Mutating a nanobody against a Bacteroidota acyl carrier protein

The nanobody studied here covers a mostly helical patch on an acyl carrier protein from Bacteroidota. The patch combines hydrophobic leucine, methionine, valine and phenylalanine side chains with polar and charged ones, several of them acidic. All structures are computer models, and every effect on binding is predicted from them rather than measured.

Target sequence: MEMQDFIEKFAFQLEDQNIEINAETNYVQSEFWDSLTAMVVKVMIEDEYGFDIPIDKLNGFISIESLFNYIEENKK

Starting nanobody: QVQLVESGGGLVQAGGSLRLSCAASGRTSDIYLMGWFRQAPGKEREFVAAITGSTGKTYYADSVKGRFTISRDNAKNTVYLQMNSLKPEDTAVYYCAAYVRSYVGGRYVVYHYWGQGTQVTVSS

Numbering is sequential along each chain and follows no antibody scheme. Mutations are always in the binder, and target residues are identified as such. Each candidate is made from and compared with the running best, initially the starting nanobody.

Problem: In CDR1, Tyr32 hydrogen-bonds to target Asp47 and touches target Val43, while Leu33 meets target Met39 and Val43. In CDR3, Arg101 and Val110 touch target Phe12 and Glu15, respectively. Determine whether predicted binding rises after Y32K+L33K+R101F+V110I.

Solution: No, it falls sharply, and the new residues cannot be placed reliably. Lysines may suit the hydrophobic surface poorly, but no single mutation can be blamed.

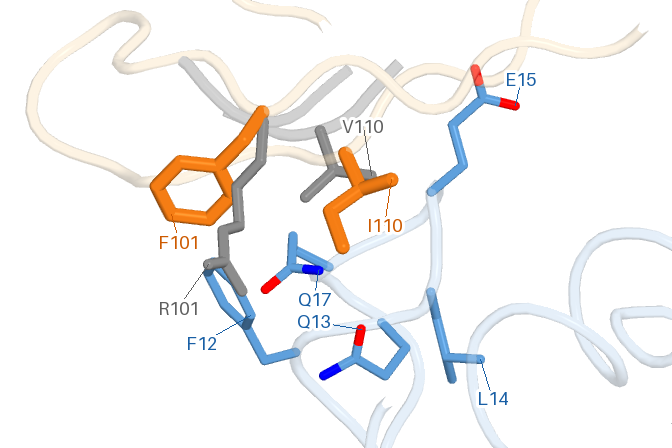
V110I and R101F overlaid on the earlier pose near target Phe12 and Glu15, with old side chains gray, new ones orange and target residues blue. In every panel, a dashed line is a polar contact in that particular model; the text follows the consensus of the predictions, so the two can differ.

Problem: Tyr99 in CDR3 hydrogen-bonds to target Gln13 and rests against target Val40. Should Y99R be avoided?

Solution: Yes, predicted binding drops. Arginine finds no dependable position, perhaps because a long, charged chain fits badly beside valine.

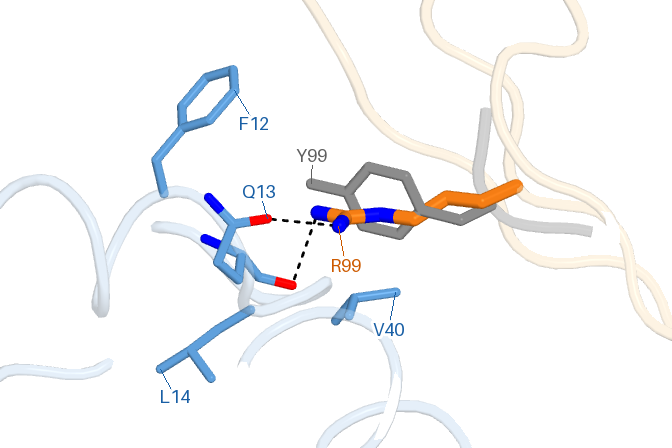
Y99R near target Gln13 and Val40.

Problem: Ala50 in CDR2 sits against target Met39. Would A50D disrupt binding?

Solution: Yes, modelled binding is severely disrupted. The resulting geometry is uncertain, but burying a charge against methionine is probably costly.

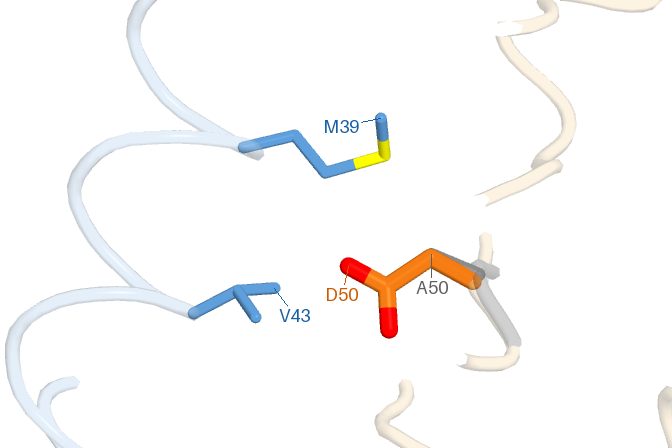
A50D overlaid on the earlier pose near target Met39 and Val43.

Problem: Tyr99 still lies against target Gln13 and Val40. Can you tell whether Y99H improves or worsens predicted binding?

Solution: It improves it, and this candidate becomes the running best. His99 touches both residues without the hydrogen bond, suggesting that a compact ring matters more than that bond.

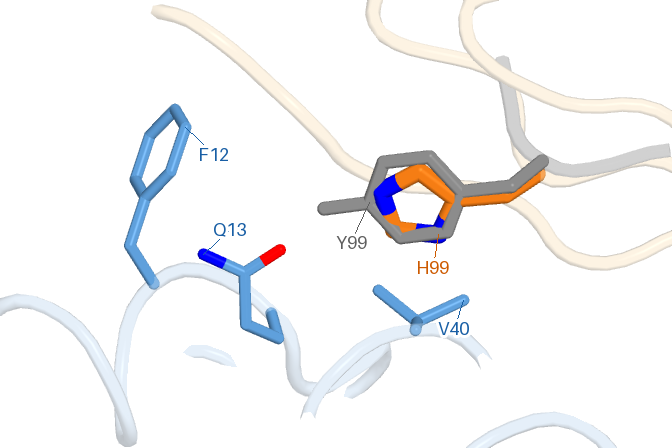
Y99H near target Gln13 and Val40.

Problem: Tyr108 in CDR3 leans on target Phe12. Is binding worse or better with Y108L?

Solution: Neither; the prediction is about unchanged, and the mutation is not kept. Leucine touches target Phe12 and Gln17, so an aromatic ring seems dispensable here.

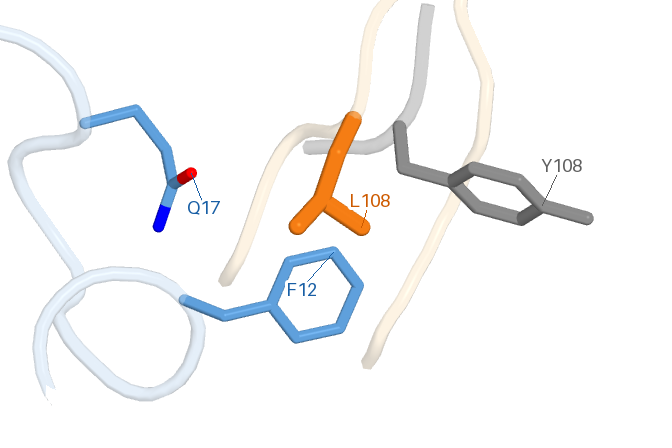
Y108L near target Phe12 and Gln17.

Problem: Leu33 and CDR2's Tyr59 both touch target Val43, and Tyr59 also meets target Glu46 and hydrogen-bonds to target Asp47. Determine whether predicted binding rises after L33G+Y59L.

Solution: No, it falls steeply, with no trustworthy placement for either residue. Lost packing at position 33, the lost tyrosine hydroxyl, or both could be responsible.

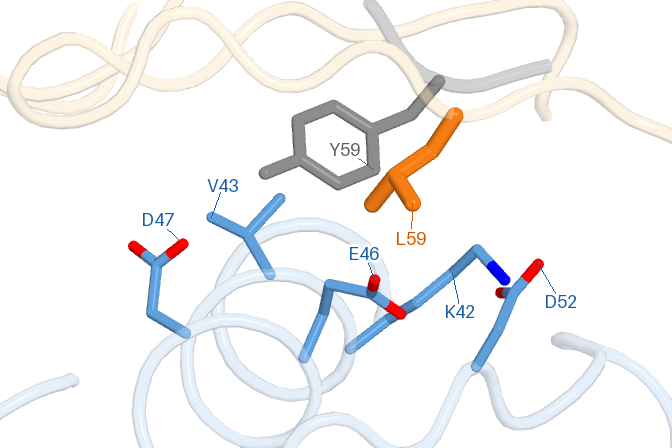
Y59L near target Val43, Glu46 and Asp47.

Problem: Tyr32 currently has no stable contact, and CDR2's Lys57 forms a salt bridge with target Glu46. Arg101 engages target Phe12 and Gln13, and Val110 touches target Leu14 and Glu15. Should Y32H+K57P+R101Q+V110R be avoided?

Solution: Yes, predicted binding drops. Arg110 gains hydrogen bonds to the target's Gln17 and Phe12 backbone, but His32 and Gln101 only graze the surface. The salt bridge and Tyr59's bond to target Asp47 vanish, and such losses may outweigh the gains.

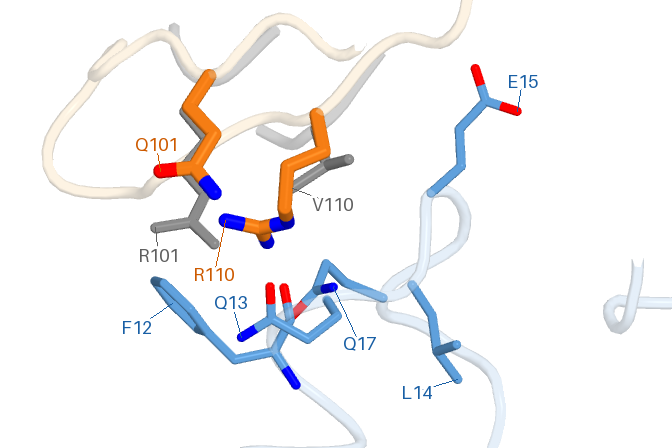
V110R and R101Q near target Phe12, Gln13 and Gln17.

Problem: Leu33 rests on target Val43. Would L33M disrupt binding?

Solution: No, modelled binding looks undisturbed, and the running best stands. Methionine reaches target Met39, Val40 and Val43. Possibly offsetting this, framework Phe37 loses target Met39 and Tyr59 loses its bond to target Asp47.

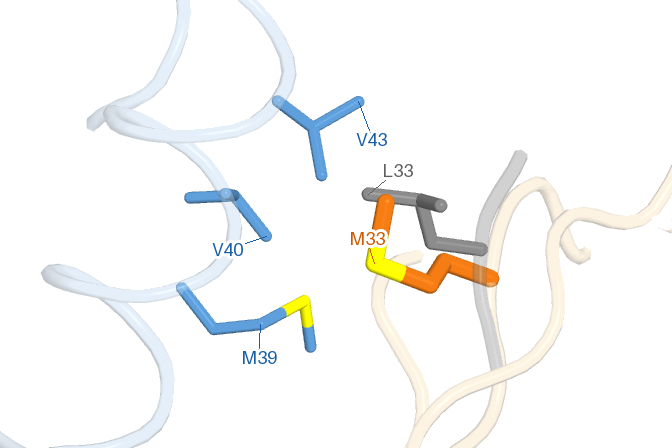
L33M near target Met39, Val40 and Val43.

Problem: Tyr111 in CDR3 only brushes target Glu15. Can you tell whether Y111S improves or worsens predicted binding?

Solution: It improves it and is carried forward. Serine makes the same marginal contact, so the contacts do not explain the gain.

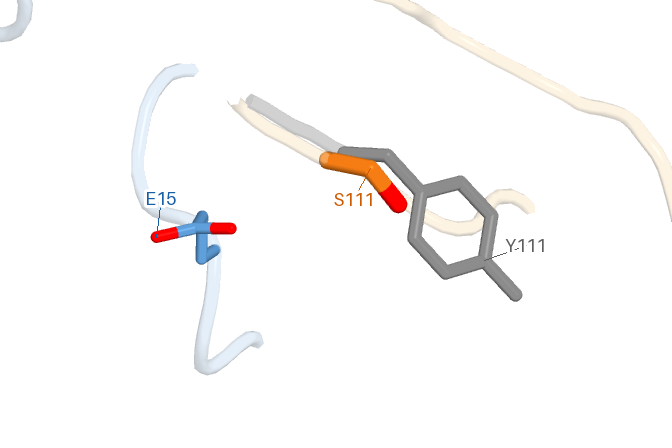
Y111S near target Glu15.

Problem: Ala97, at the base of CDR3, nestles against target Leu36. Is predicted binding worse or better with A97N?

Solution: Much worse. Asparagine has no clear placement, and this hydrophobic spot may not accommodate a larger, polar group.

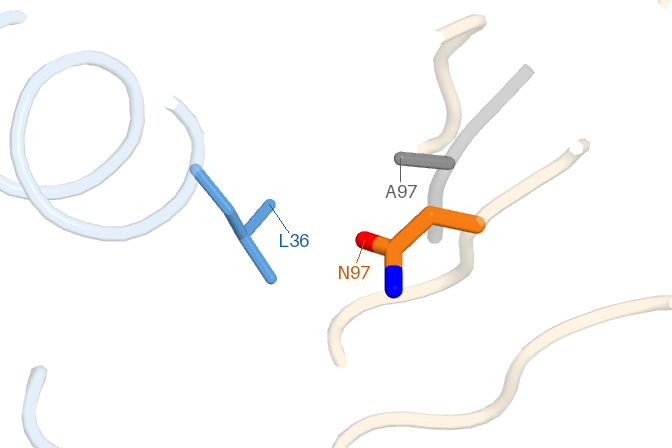
A97N near target Leu36.

Problem: Ala50 touches target Met39, His99 target Gln13 and Val40, and Tyr108 target Phe12. His112 in CDR3 lies against target Glu15 and Leu36. Determine whether predicted binding rises after A50Y+H99Q+Y108F+H112Y.

Solution: No, it falls greatly, and the new contacts are unresolved. Crowding by either new tyrosine is plausible, though the effects cannot be separated here.

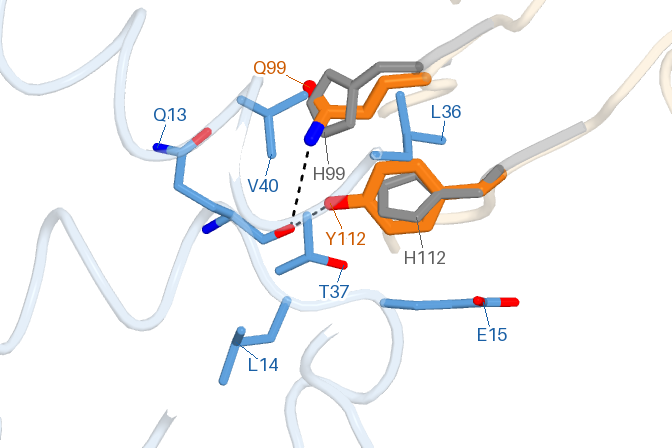
H112Y and H99Q near target Gln13, Glu15, Leu36 and Val40.

Problem: Ala97 meets target Leu36, while Arg101 lies on target Phe12 and hydrogen-bonds to target Gln13. Should A97S+R101L be avoided?

Solution: Yes, predicted binding drops sharply, and neither residue is located with confidence. Serine brings polarity to a hydrophobic contact and leucine cannot make arginine's side-chain hydrogen bonds, so either could contribute.

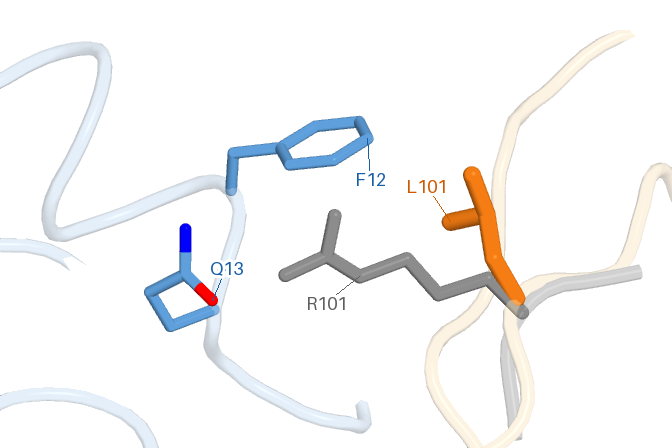
R101L near target Phe12 and Gln13.

Problem: His112 touches target Leu36 and Glu15, making a backbone hydrogen bond to the latter. Would H112Y alone disrupt binding?

Solution: Yes, computed binding is badly disrupted. Tyrosine keeps those contacts, reaches target Thr37 and bonds to the backbone of target Gln13, while Leu33 loses target Val40. These changes do not readily explain so large a fall.

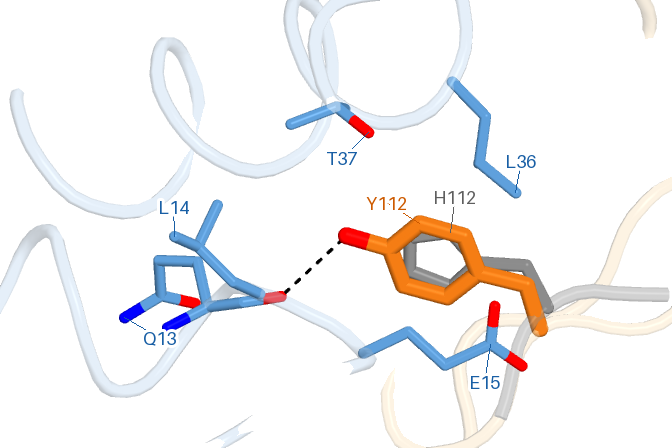
H112Y near target Gln13, Glu15, Leu36 and Thr37.

Problem: Arg107 in CDR3 has no lasting target contact, and Tyr108 touches target Phe12. Can you tell whether R107S+Y108F improves or worsens predicted binding?

Solution: It improves it, and both mutations join the running best. Ser107 makes no stable contact, while Phe108 touches target Phe12 and Gln17. Leucine made those contacts without benefit, so they leave the gain unexplained.

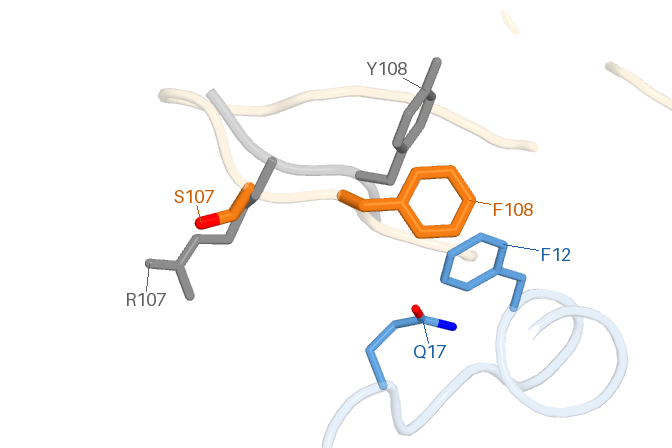
Y108F and R107S with target Phe12 and Gln17.

Problem: Met34 in CDR1 and Thr52 in CDR2 lack stable target contacts. Phe108 touches target Phe12 and Gln17, and Val110 target Leu14 and Glu15. Is predicted binding worse or better with M34T+T52I+F108L+V110P?

Solution: Better, and all four are kept. Ile52 reaches target Val43, Leu108 retains target Phe12, Pro110 settles on target Phe12 and Gln17, and Thr34 remains unengaged. Tyr32 also meets target Val43, while Tyr59 and His112 gain hydrogen bonds to the target's Glu46 and Gln13 backbone, respectively. Leu33 and Phe37 give up some packing, but the interface may be better seated overall.

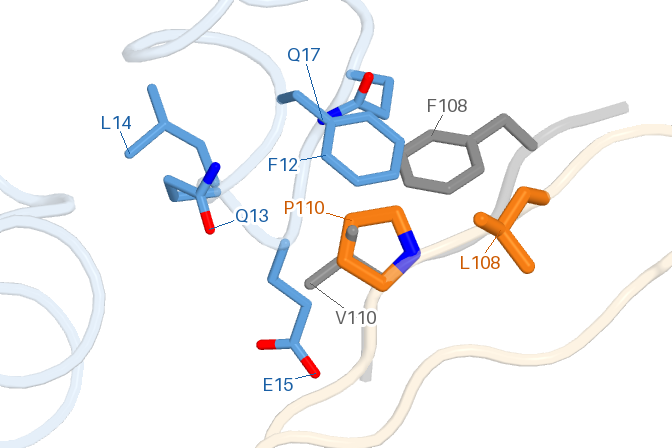
V110P and F108L near target Phe12, Glu15 and Gln17.

Problem: Tyr32 engages target Val43 and Asp47, and Leu108 touches target Phe12. Ala97 rests on target Leu36, which neighbouring Ala98 only skims. Determine whether predicted binding rises after Y32H+A97P+A98M+L108P.

Solution: No, it falls sharply. His32, Pro97 and Pro108 keep their packing partners, but Met98 makes no stable contact. The bond to target Asp47 disappears, as do the contacts of His99 and His112 with target Gln13. The added prolines may distort CDR3, although no cause is isolated.

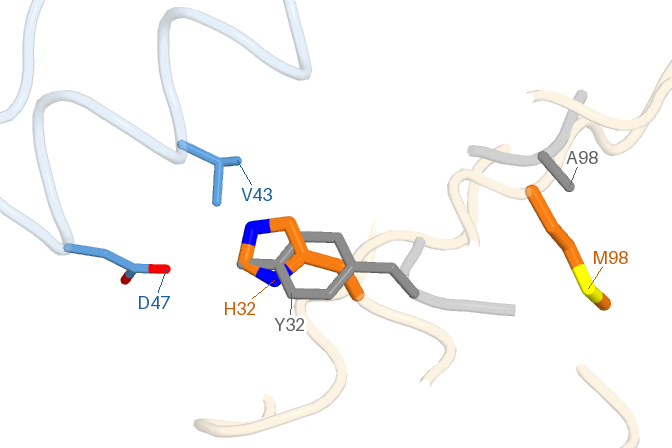
Y32H and A98M with target Val43 and Asp47.

Problem: Pro110 lies against target Phe12 and Gln17. Should the reversion P110V be avoided?

Solution: Yes, predicted binding drops. Valine returns to target Leu14 and Glu15, Tyr32 loses target Val43, and the recently gained bonds of Tyr59 and His112 disappear. Proline probably shapes CDR3 in a way that supports contacts elsewhere.

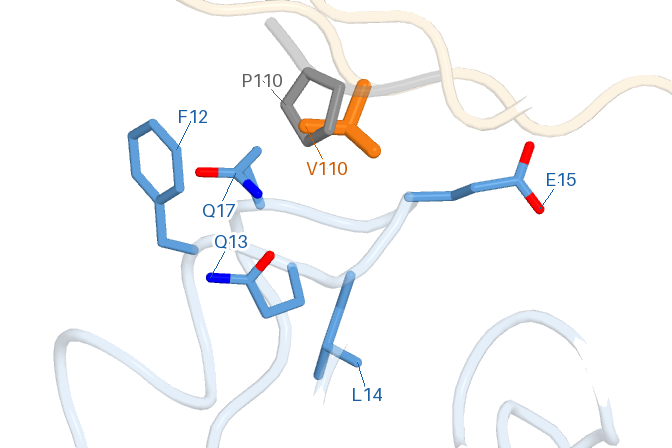
P110V near target Phe12, Leu14, Glu15 and Gln17.

Problem: Tyr59 covers target Met39, Lys42 and Val43 and hydrogen-bonds to target Glu46. Would Y59E disrupt binding?

Solution: Yes, modelled binding weakens, so Tyr59 stays. Glutamate keeps target Met39 and forms a salt bridge with target Lys42, but sits near target Glu46 and Asp52. Repulsion and reduced packing likely outweigh the bridge.

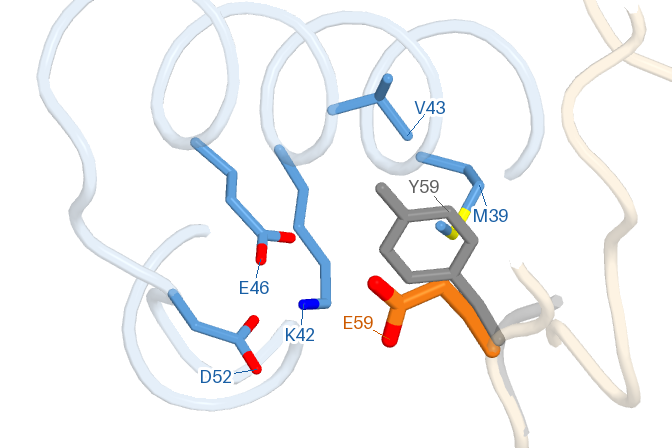
Y59E near target Lys42, Glu46 and Asp52.

The best design overall carries M34T+T52I+Y99H+R107S+Y108L+V110P+Y111S. It is predicted to bind far better than the starting nanobody, and its interface is modelled with confidence.

Final sequence: QVQLVESGGGLVQAGGSLRLSCAASGRTSDIYLTGWFRQAPGKEREFVAAIIGSTGKTYYADSVKGRFTISRDNAKNTVYLQMNSLKPEDTAVYYCAAHVRSYVGGSLVPSHYWGQGTQVTVSS

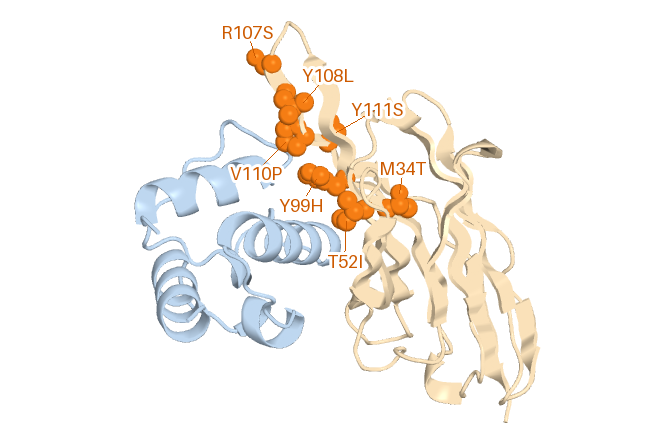
The final complex, with the target pale blue, the binder pale orange and side chains that differ from the start as orange spheres.

Against this target, the predictions favor nonpolar cover for its Leu36, Met39 and Val43. On the binder, that means small Ala50 and Ala97, aliphatic Ile52, and the framework aromatics Phe37, Phe47 and Trp114, which were never varied. Near target Glu46 and Asp47, the favored design has Tyr32 and Tyr59, which both pack and hydrogen-bond, and positively charged Lys57.

From target Phe12 to Gln17, the predictions favor histidine over tyrosine at binder positions 99 and 112, and proline over valine at 110. Arg101 supplies packing and a hydrogen bond, position 108 accepts leucine or an aromatic ring, and serine is preferred to tyrosine at 111. They argue against acidic residues at 50 or 59, asparagine at 97 and arginine at 99, and against assuming that an extra hydrogen bond or salt bridge makes a better binder.